# Mutating a nanobody against a Duganella lipocalin-like protein

The target is a lipocalin-like domain-containing protein from Duganella.

Target sequence: MRQLKLLLPWLLCATAGHASACAINEQDLLQSWSRSKGGDFEEFKLAREGGVRSFSSFLDHRLEMTGSWTFTKCLLHVANGSNAKLSVDYKVVSLDKGVLTLQDRDSGETSVYKRLR

Starting nanobody: QVKLEESGGGLVQAGGSLRLSCAASERTSSTFSMAWFRQAPGAEREFVAVIWWSSGRTYYADSVKGRFTISRDNAKVTVYLQMNNLKREDTAVYFCAVSRNRLLVDPSSGSYYWGQGTQVTVSS

Predicted complex (target, then binder):
Amino acid sequence: MRQLKLLLPWLLCATAGHASACAINEQDLLQSWSRSKGGDFEEFKLAREGGVRSFSSFLDHRLEMTGSWTFTKCLLHVANGSNAKLSVDYKVVSLDKGVLTLQDRDSGETSVYKRLR
Amino acid sequence: QVKLEESGGGLVQAGGSLRLSCAASERTSSTFSMAWFRQAPGAEREFVAVIWWSSGRTYYADSVKGRFTISRDNAKVTVYLQMNNLKREDTAVYFCAVSRNRLLVDPSSGSYYWGQGTQVTVSS
Repeated sequence: MRQLKLLLPWLLCATAGHASACAINEQDLLQSWSRSKGGDFEEFKLAREGGVRSFSSFLDHRLEMTGSWTFTKCLLHVANGSNAKLSVDYKVVSLDKGVLTLQDRDSGETSVYKRLR
Repeated sequence: QVKLEESGGGLVQAGGSLRLSCAASERTSSTFSMAWFRQAPGAEREFVAVIWWSSGRTYYADSVKGRFTISRDNAKVTVYLQMNNLKREDTAVYFCAVSRNRLLVDPSSGSYYWGQGTQVTVSS
């Protein structure tokens, strides 16, 4: 009785049915995000002003690229501003307590970013 | 820190083929890309082709699309450029490059680590 009740009600509410729907609000993505890897400091910013969704990325505080983004059904699409054919799709796997996990849709590789204060 | 060693350049007749190789000295992140650029005498360095290492996705400059193929060896940190139907305008020093930005990289504006280059000369 004790073990069954602790396992069933709460685990079933977090089943695959909820995982197939996107619980991530686009508004929560409108931050600067960063990670440190291999001695490099990577940063990107997602912004939305007047309906315009702008993306910018940085390496060691130097601007590397600007572009646009869209977000639909947990799919973050990022495109280069000068050539929209240069694009990448990320699945937003999770966003919790300022930690953003992205999965590159082509490679399946995940990356973890922290909100930049 | 990353060292790139190009090989496979040389003299070839127009219409011929060459295969360039580039080996990286260190283990690479699965999210980085490797690219080929070229520089003809008196010209600016121009993008040729890129491969995203983990996915195998590729992108080509319009001038080489359909003639050049970029590929990689999964067992080594090595990329190749197969150049077919070579033209005199393909004469250049070819440089291997590794992108430093692990997000979406614009080939024309991204930061790179560069190799020393290998000469390709196409004669008529």

Every structure and effect on binding below is a computed prediction, presumably a reasonable guess but never measured.

## Step 1: S29R + L103R + L104G

Binder S29 hydrogen-bonds to target K37. In CDR3, L103 rests against target F44 and Y113, and L104 against target M65, V78, S87 and V88.

The result is a large predicted loss, so the start remains the running best. No reliable complex emerges, plausibly because a charge and a glycine replace leucines covering a mostly hydrophobic surface.

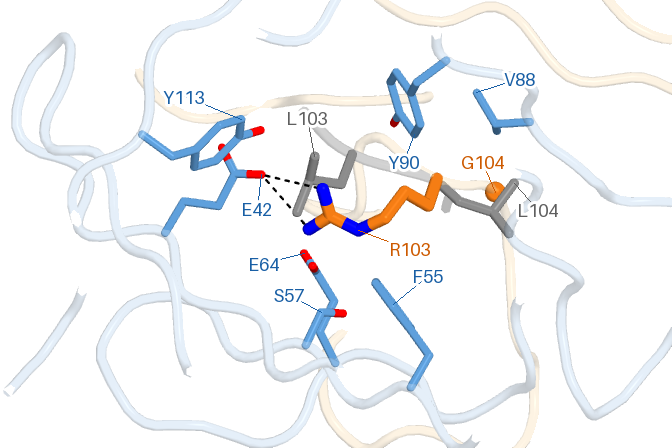
L103R + L104G near target F55, V88 and Y113, with old side chains gray, new ones orange and target residues blue. These views use one predicted model apiece and draw its polar contacts as dashes; a bond that most other predictions lack is treated as absent in the text.

## Step 2: S29G + W52R + R102Q

Binder S29 bonds to target K37, while binder W52 has no stable partner. Binder R102 lies against target E42, close to the like charge of target R35.

A predicted gain makes this the running best. R52 meets target V88 and forms a salt bridge with target D104. Q102 adds a backbone hydrogen bond to target E42, and G29 grazes target E109. Binder S30, T31 and S54 gain contacts, while Y59 loses its own. Better charge matching may explain the gain, though no mutation is isolated.

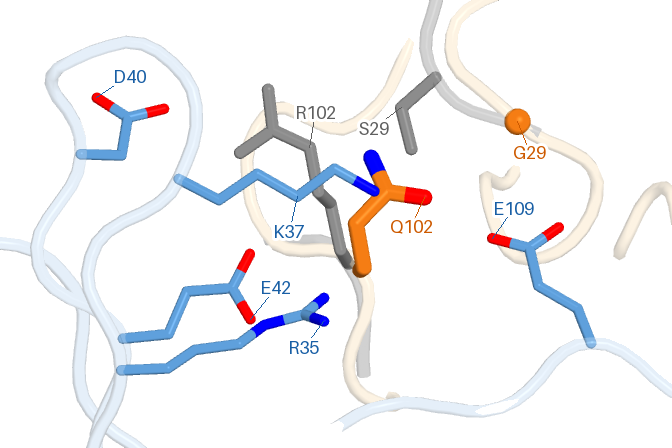
R102Q + S29G with target R35, K37, E42 and E109.

## Step 3: R100G + L104W + S111T

Binder R100 forms salt bridges with target D40 and D60. Binder L104 sits among target M65, V78 and L86, and binder S111 hydrogen-bonds to target R62 and E64.

The predicted loss is large, and the mutations are dropped. The nanobody cannot be placed reliably, perhaps because glycine removes the salt bridges or tryptophan crowds the leucine's site.

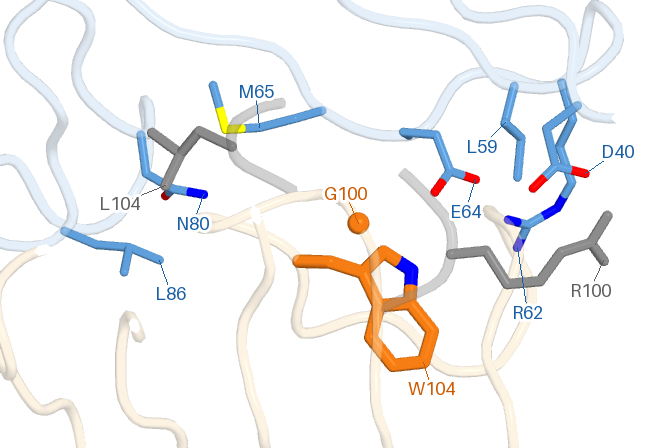
L104W + R100G laid onto the earlier design's pose, near target D40, L59, M65 and L86.

## Step 4: N101S

In CDR3, N101 touches target E42 and L59 and hydrogen-bonds to the backbone of target F58.

Serine brings a predicted gain and is kept. It hydrogen-bonds to target E42, while binder L104 loses touch with target V78. A smaller side chain probably fits here more easily.

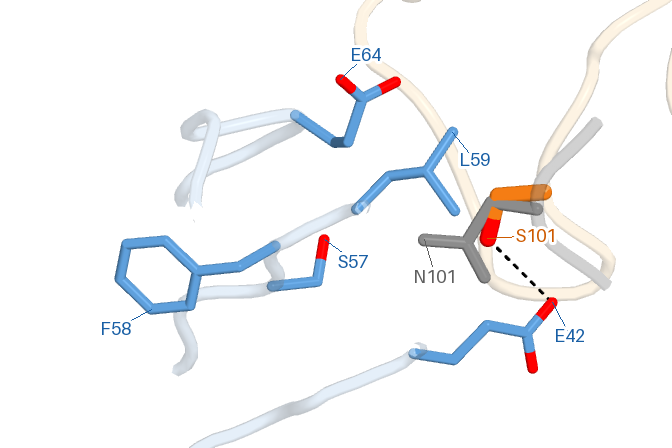
N101S beside target E42, F58 and L59.

## Step 5: S30A + S54R

In CDR1, S30 hydrogen-bonds to target S107 and E109. In CDR2, S54 only brushes target D104, D106 and S107.

This pair gives a predicted loss and is set aside. A30 touches target E109 without hydrogen bonding, and R54 meets target S107 and forms a salt bridge with E109. That bridge apparently does not make up for the bonds of S30.

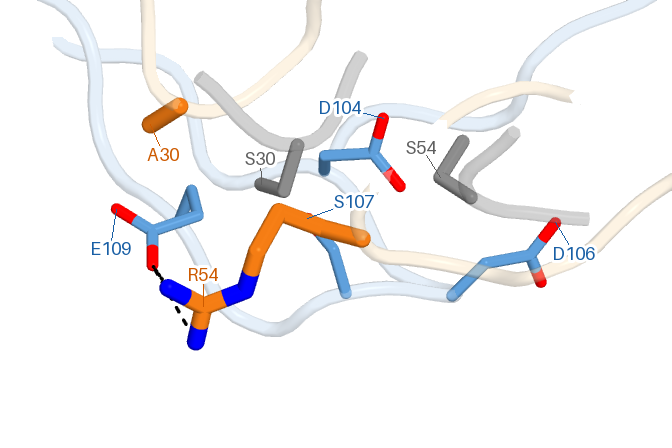
S30A + S54R with target D104, D106, S107 and E109.

## Step 6: S55Y + R100I + S111N

Binder S55 rests on target D106, binder R100 pairs with target D40 and D60, and binder S111 bonds to target R62 and E64.

A large predicted loss leaves the running best unchanged. There is no dependable complex to inspect, but isoleucine cannot pair with acids, which may contribute.

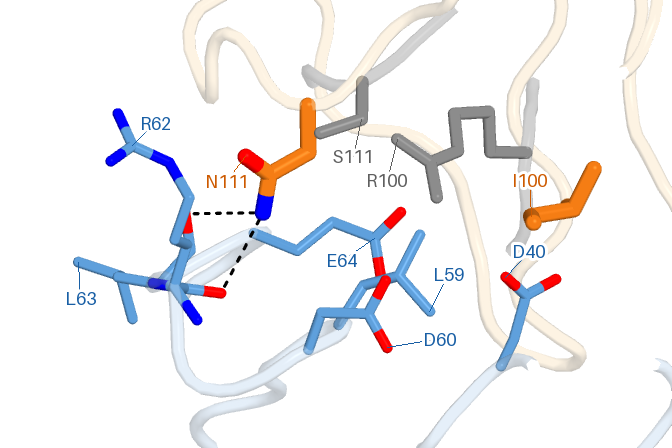
R100I + S111N near target D40, D60, R62 and E64.

## Step 7: S54H + S55A + S101D

Binder S54 skims target D104, D106 and S107, binder S55 contacts target D106, and binder S101 hydrogen-bonds to target E42.

These are discarded after a large predicted loss, with the binding geometry unresolved. Aspartate may repel target E42, although the CDR2 mutations could also matter.

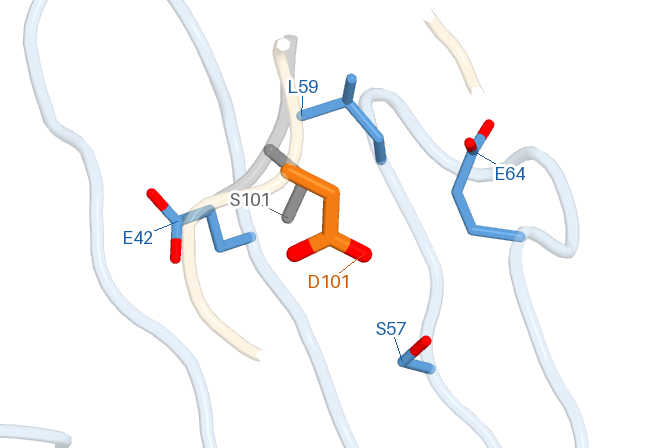
S101D with target E42, S57, L59 and E64.

## Step 8: T31I + R52K + R100W

Binder T31 touches target D104, which also forms a salt bridge with binder R52. Binder R100 pairs with target D40 and D60 and leans on L59.

The running best stands, as the predicted loss is large. No trustworthy arrangement appears. Losing R100's charge is a likely contributor, but that residue is never mutated alone.

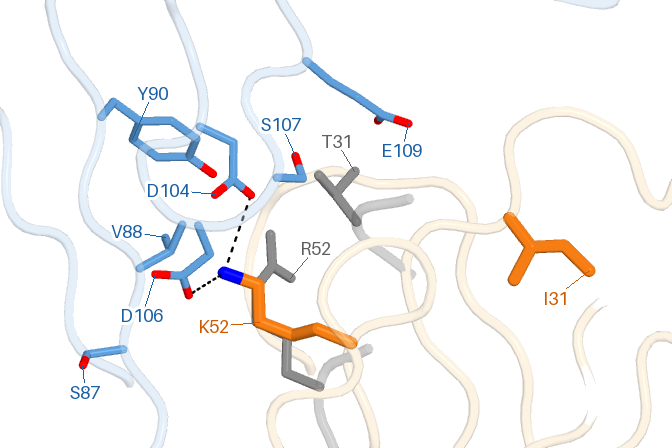
R52K + T31I near target V88, D104 and E109.

## Step 9: G29I + S109D

Binder G29 grazes target E109, and the backbone of binder S109 hydrogen-bonds to target R62.

The outcome is a predicted loss, and neither is kept. I29 finds no lasting partner, and D109 retains the backbone bond. Binder Q102 gains bonds to target R35 and K37, but binder S30 loses its bond to target S107 and its backbone bond to E109. Isoleucine may displace CDR1, or aspartate may repel target E64.

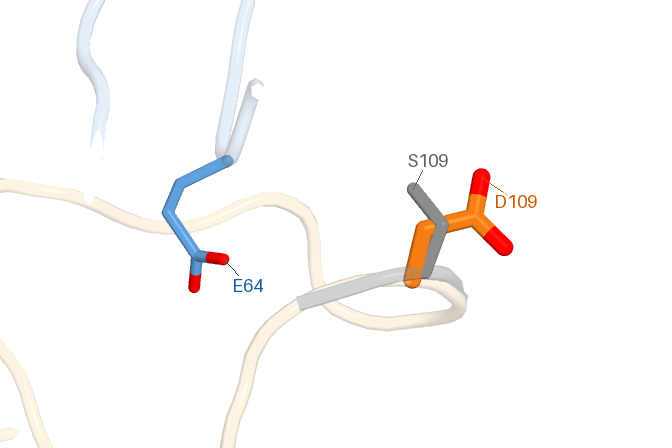
S109D beside target E64.

## Step 10: G29P + L104I

Binder G29 lightly contacts target E109, while binder L104 nestles against target M65, A79, L86 and S87.

A predicted loss rules the pair out. P29 still grazes target E109, and I104 exchanges target A79 for V78 and V88. These contacts do not explain the result.

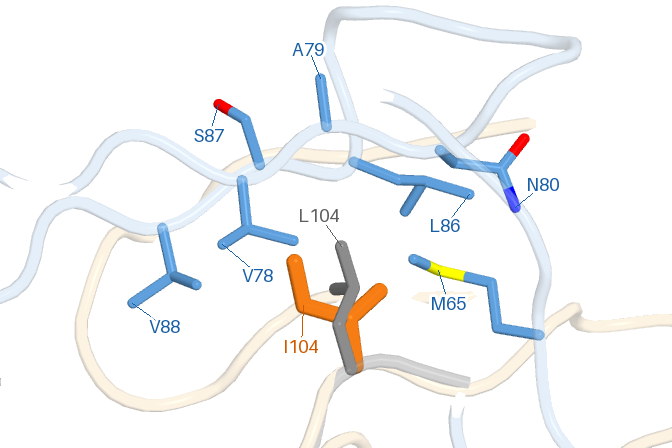
L104I among target M65, V78, A79, L86 and V88.

## Step 11: S55N + S101A

Binder S55 lies against target D106, and binder S101 hydrogen-bonds to target E42.

Together the mutations yield a predicted gain and join the running best. N55 keeps its contact and adds a hydrogen bond to the backbone of target S87. A101 only brushes target E42 and L59, but binder Q102 and L103 gain contacts with E42. Binder T31 trades target D104 for a bond to E109, and binder R52 loses its salt bridge. The amide's longer reach, a closer fit around alanine, or both may be responsible.

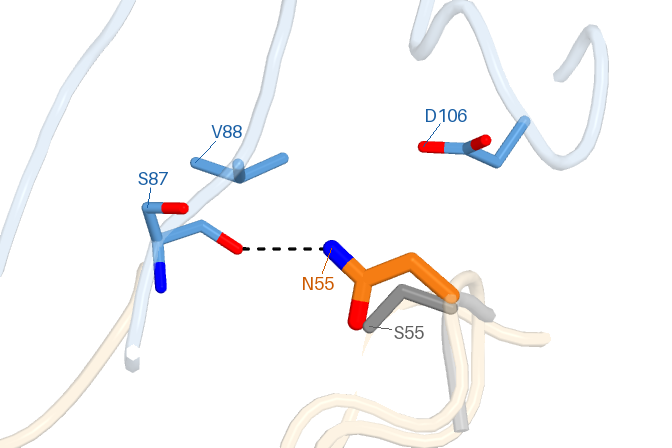
S55N with target S87, V88 and D106.

## Step 12: Y59Q + V105Y + D106N

Binder Y59 covers target N83 and L86, and binder V105 skims target E64, M65, N80 and L86. Binder D106 bonds backbone to backbone with target E64, touches M65 and hydrogen-bonds to N80.

The trio is rejected with a large predicted loss. Y105 and N106 preserve their contacts, but Q59 loses target L86. Binder S109 releases target R62 and binder T31 shifts from target E109 to D104, while binder R52 and R57 gain bonds. Uncovering L86 may hurt, though the cause is uncertain.

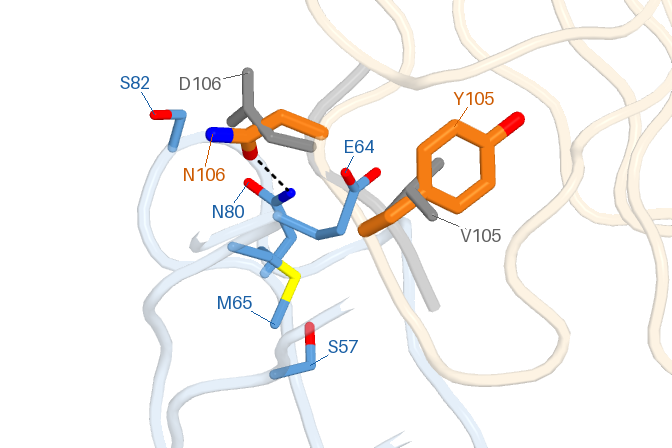
Binder D106N + V105Y near target E64, M65 and N80.

## Step 13: S109R

Binder S109 holds target R62 through a backbone hydrogen bond.

Arginine produces a predicted loss, so serine stays. R109 keeps that bond and adds contact with target L63 and E64. Binder T31 and R52 regain target D104, but T31's bond to target E109 and binder Q102's packing against target E42 disappear. The long side chain may shift the whole nanobody.

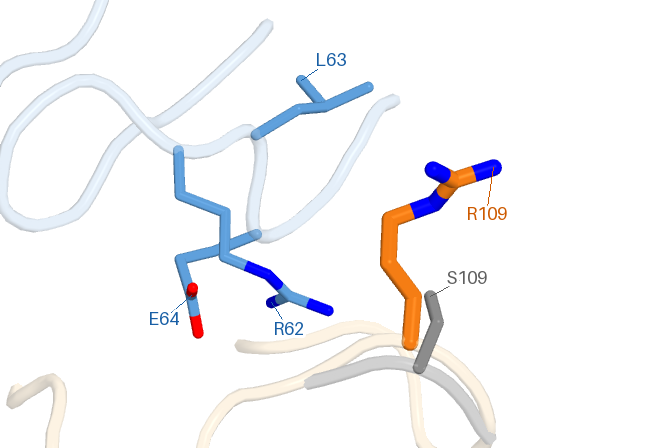
S109R beside target R62, L63 and E64.

## Step 14: R57K + S111K

Binder R57 hydrogen-bonds to target S87 and forms a salt bridge with D89. Binder S111 bonds to target R62 and E64.

Neither lysine is retained, given a large predicted loss and no credible placement. Lysine may be too long at 111, or lack arginine's bonding geometry at 57.

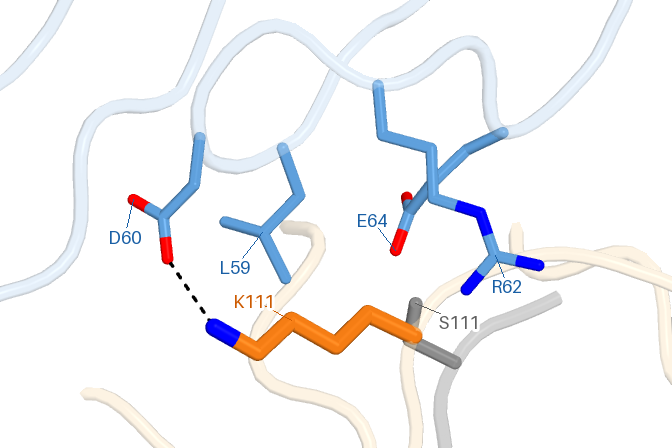
S111K with target L59, D60, R62 and E64.

## Step 15: P107A

In CDR3, P107 sits against target L86.

This mutation alone causes a large predicted loss and is dropped. No reliable complex remains. The proline ring probably both covers L86 and holds the loop in shape.

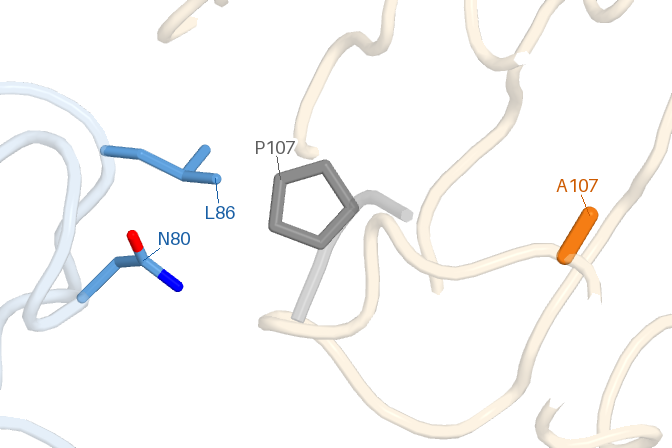
P107A laid onto the earlier design's pose, near target N80 and L86.

## Step 16: N55I

Binder N55 hydrogen-bonds to the backbone of target S87 and contacts target D106.

With a large predicted loss, the running best holds. I55 keeps only the D106 contact. Binder S30, T31 and S54 lose hydrogen bonds, although R52 regains its salt bridge. Serine is tolerated here without the S87 bond, so a branched, greasy group beside an acid is probably part of the cost.

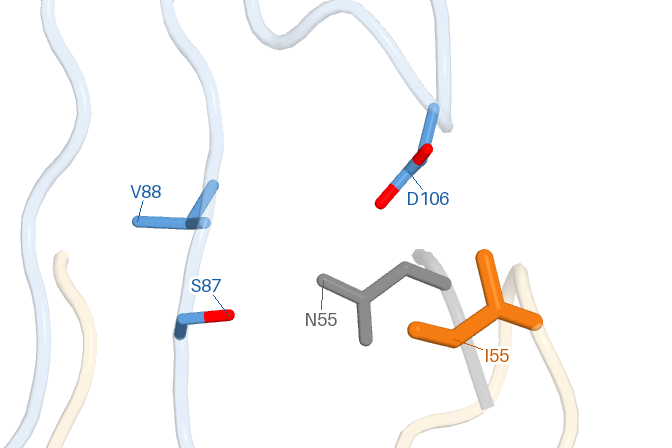
N55I with target S87, V88 and D106.

## What this target wants from a binder

The best design comes from step 11. It carries S29G + W52R + S55N + N101A + R102Q, a large predicted gain over the start.

Final nanobody: QVKLEESGGGLVQAGGSLRLSCAASERTGSTFSMAWFRQAPGAEREFVAVIRWSNGRTYYADSVKGRFTISRDNAKVTVYLQMNNLKREDTAVYFCAVSRAQLLVDPSSGSYYWGQGTQVTVSS

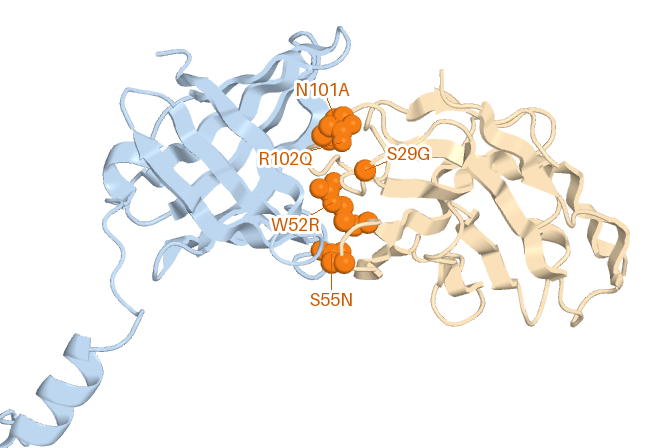
The final complex, with the target pale blue, the binder pale orange and side chains that differ from the start as orange spheres.

The predictions favor a CDR3 with a hydrophobic center: L103 on target F44, L104 on target M65 and L86, and P107 on target L86. Polar binder residues surround it, with R100 pairing with target D40, D106 bonding to target E64 and N80, and serines 109 and 111 holding target R62. Position 101 appears to suit a small, uncharged residue, and 102 may prefer a neutral one near target R35.

In the other loops, the predictions favor hydrogen-bonding side chains: S30 and T31 at target E109, S54 at target D104, N55 at the backbone of target S87, and R57 at target S87 and D89.

The clearest mutations to avoid, each tested alone, are P107A, N55I and S109R. Replacing R100, L104 or S111, or placing an acid at 101, also accompanies predicted losses, though only in combinations where no single mutation can be blamed.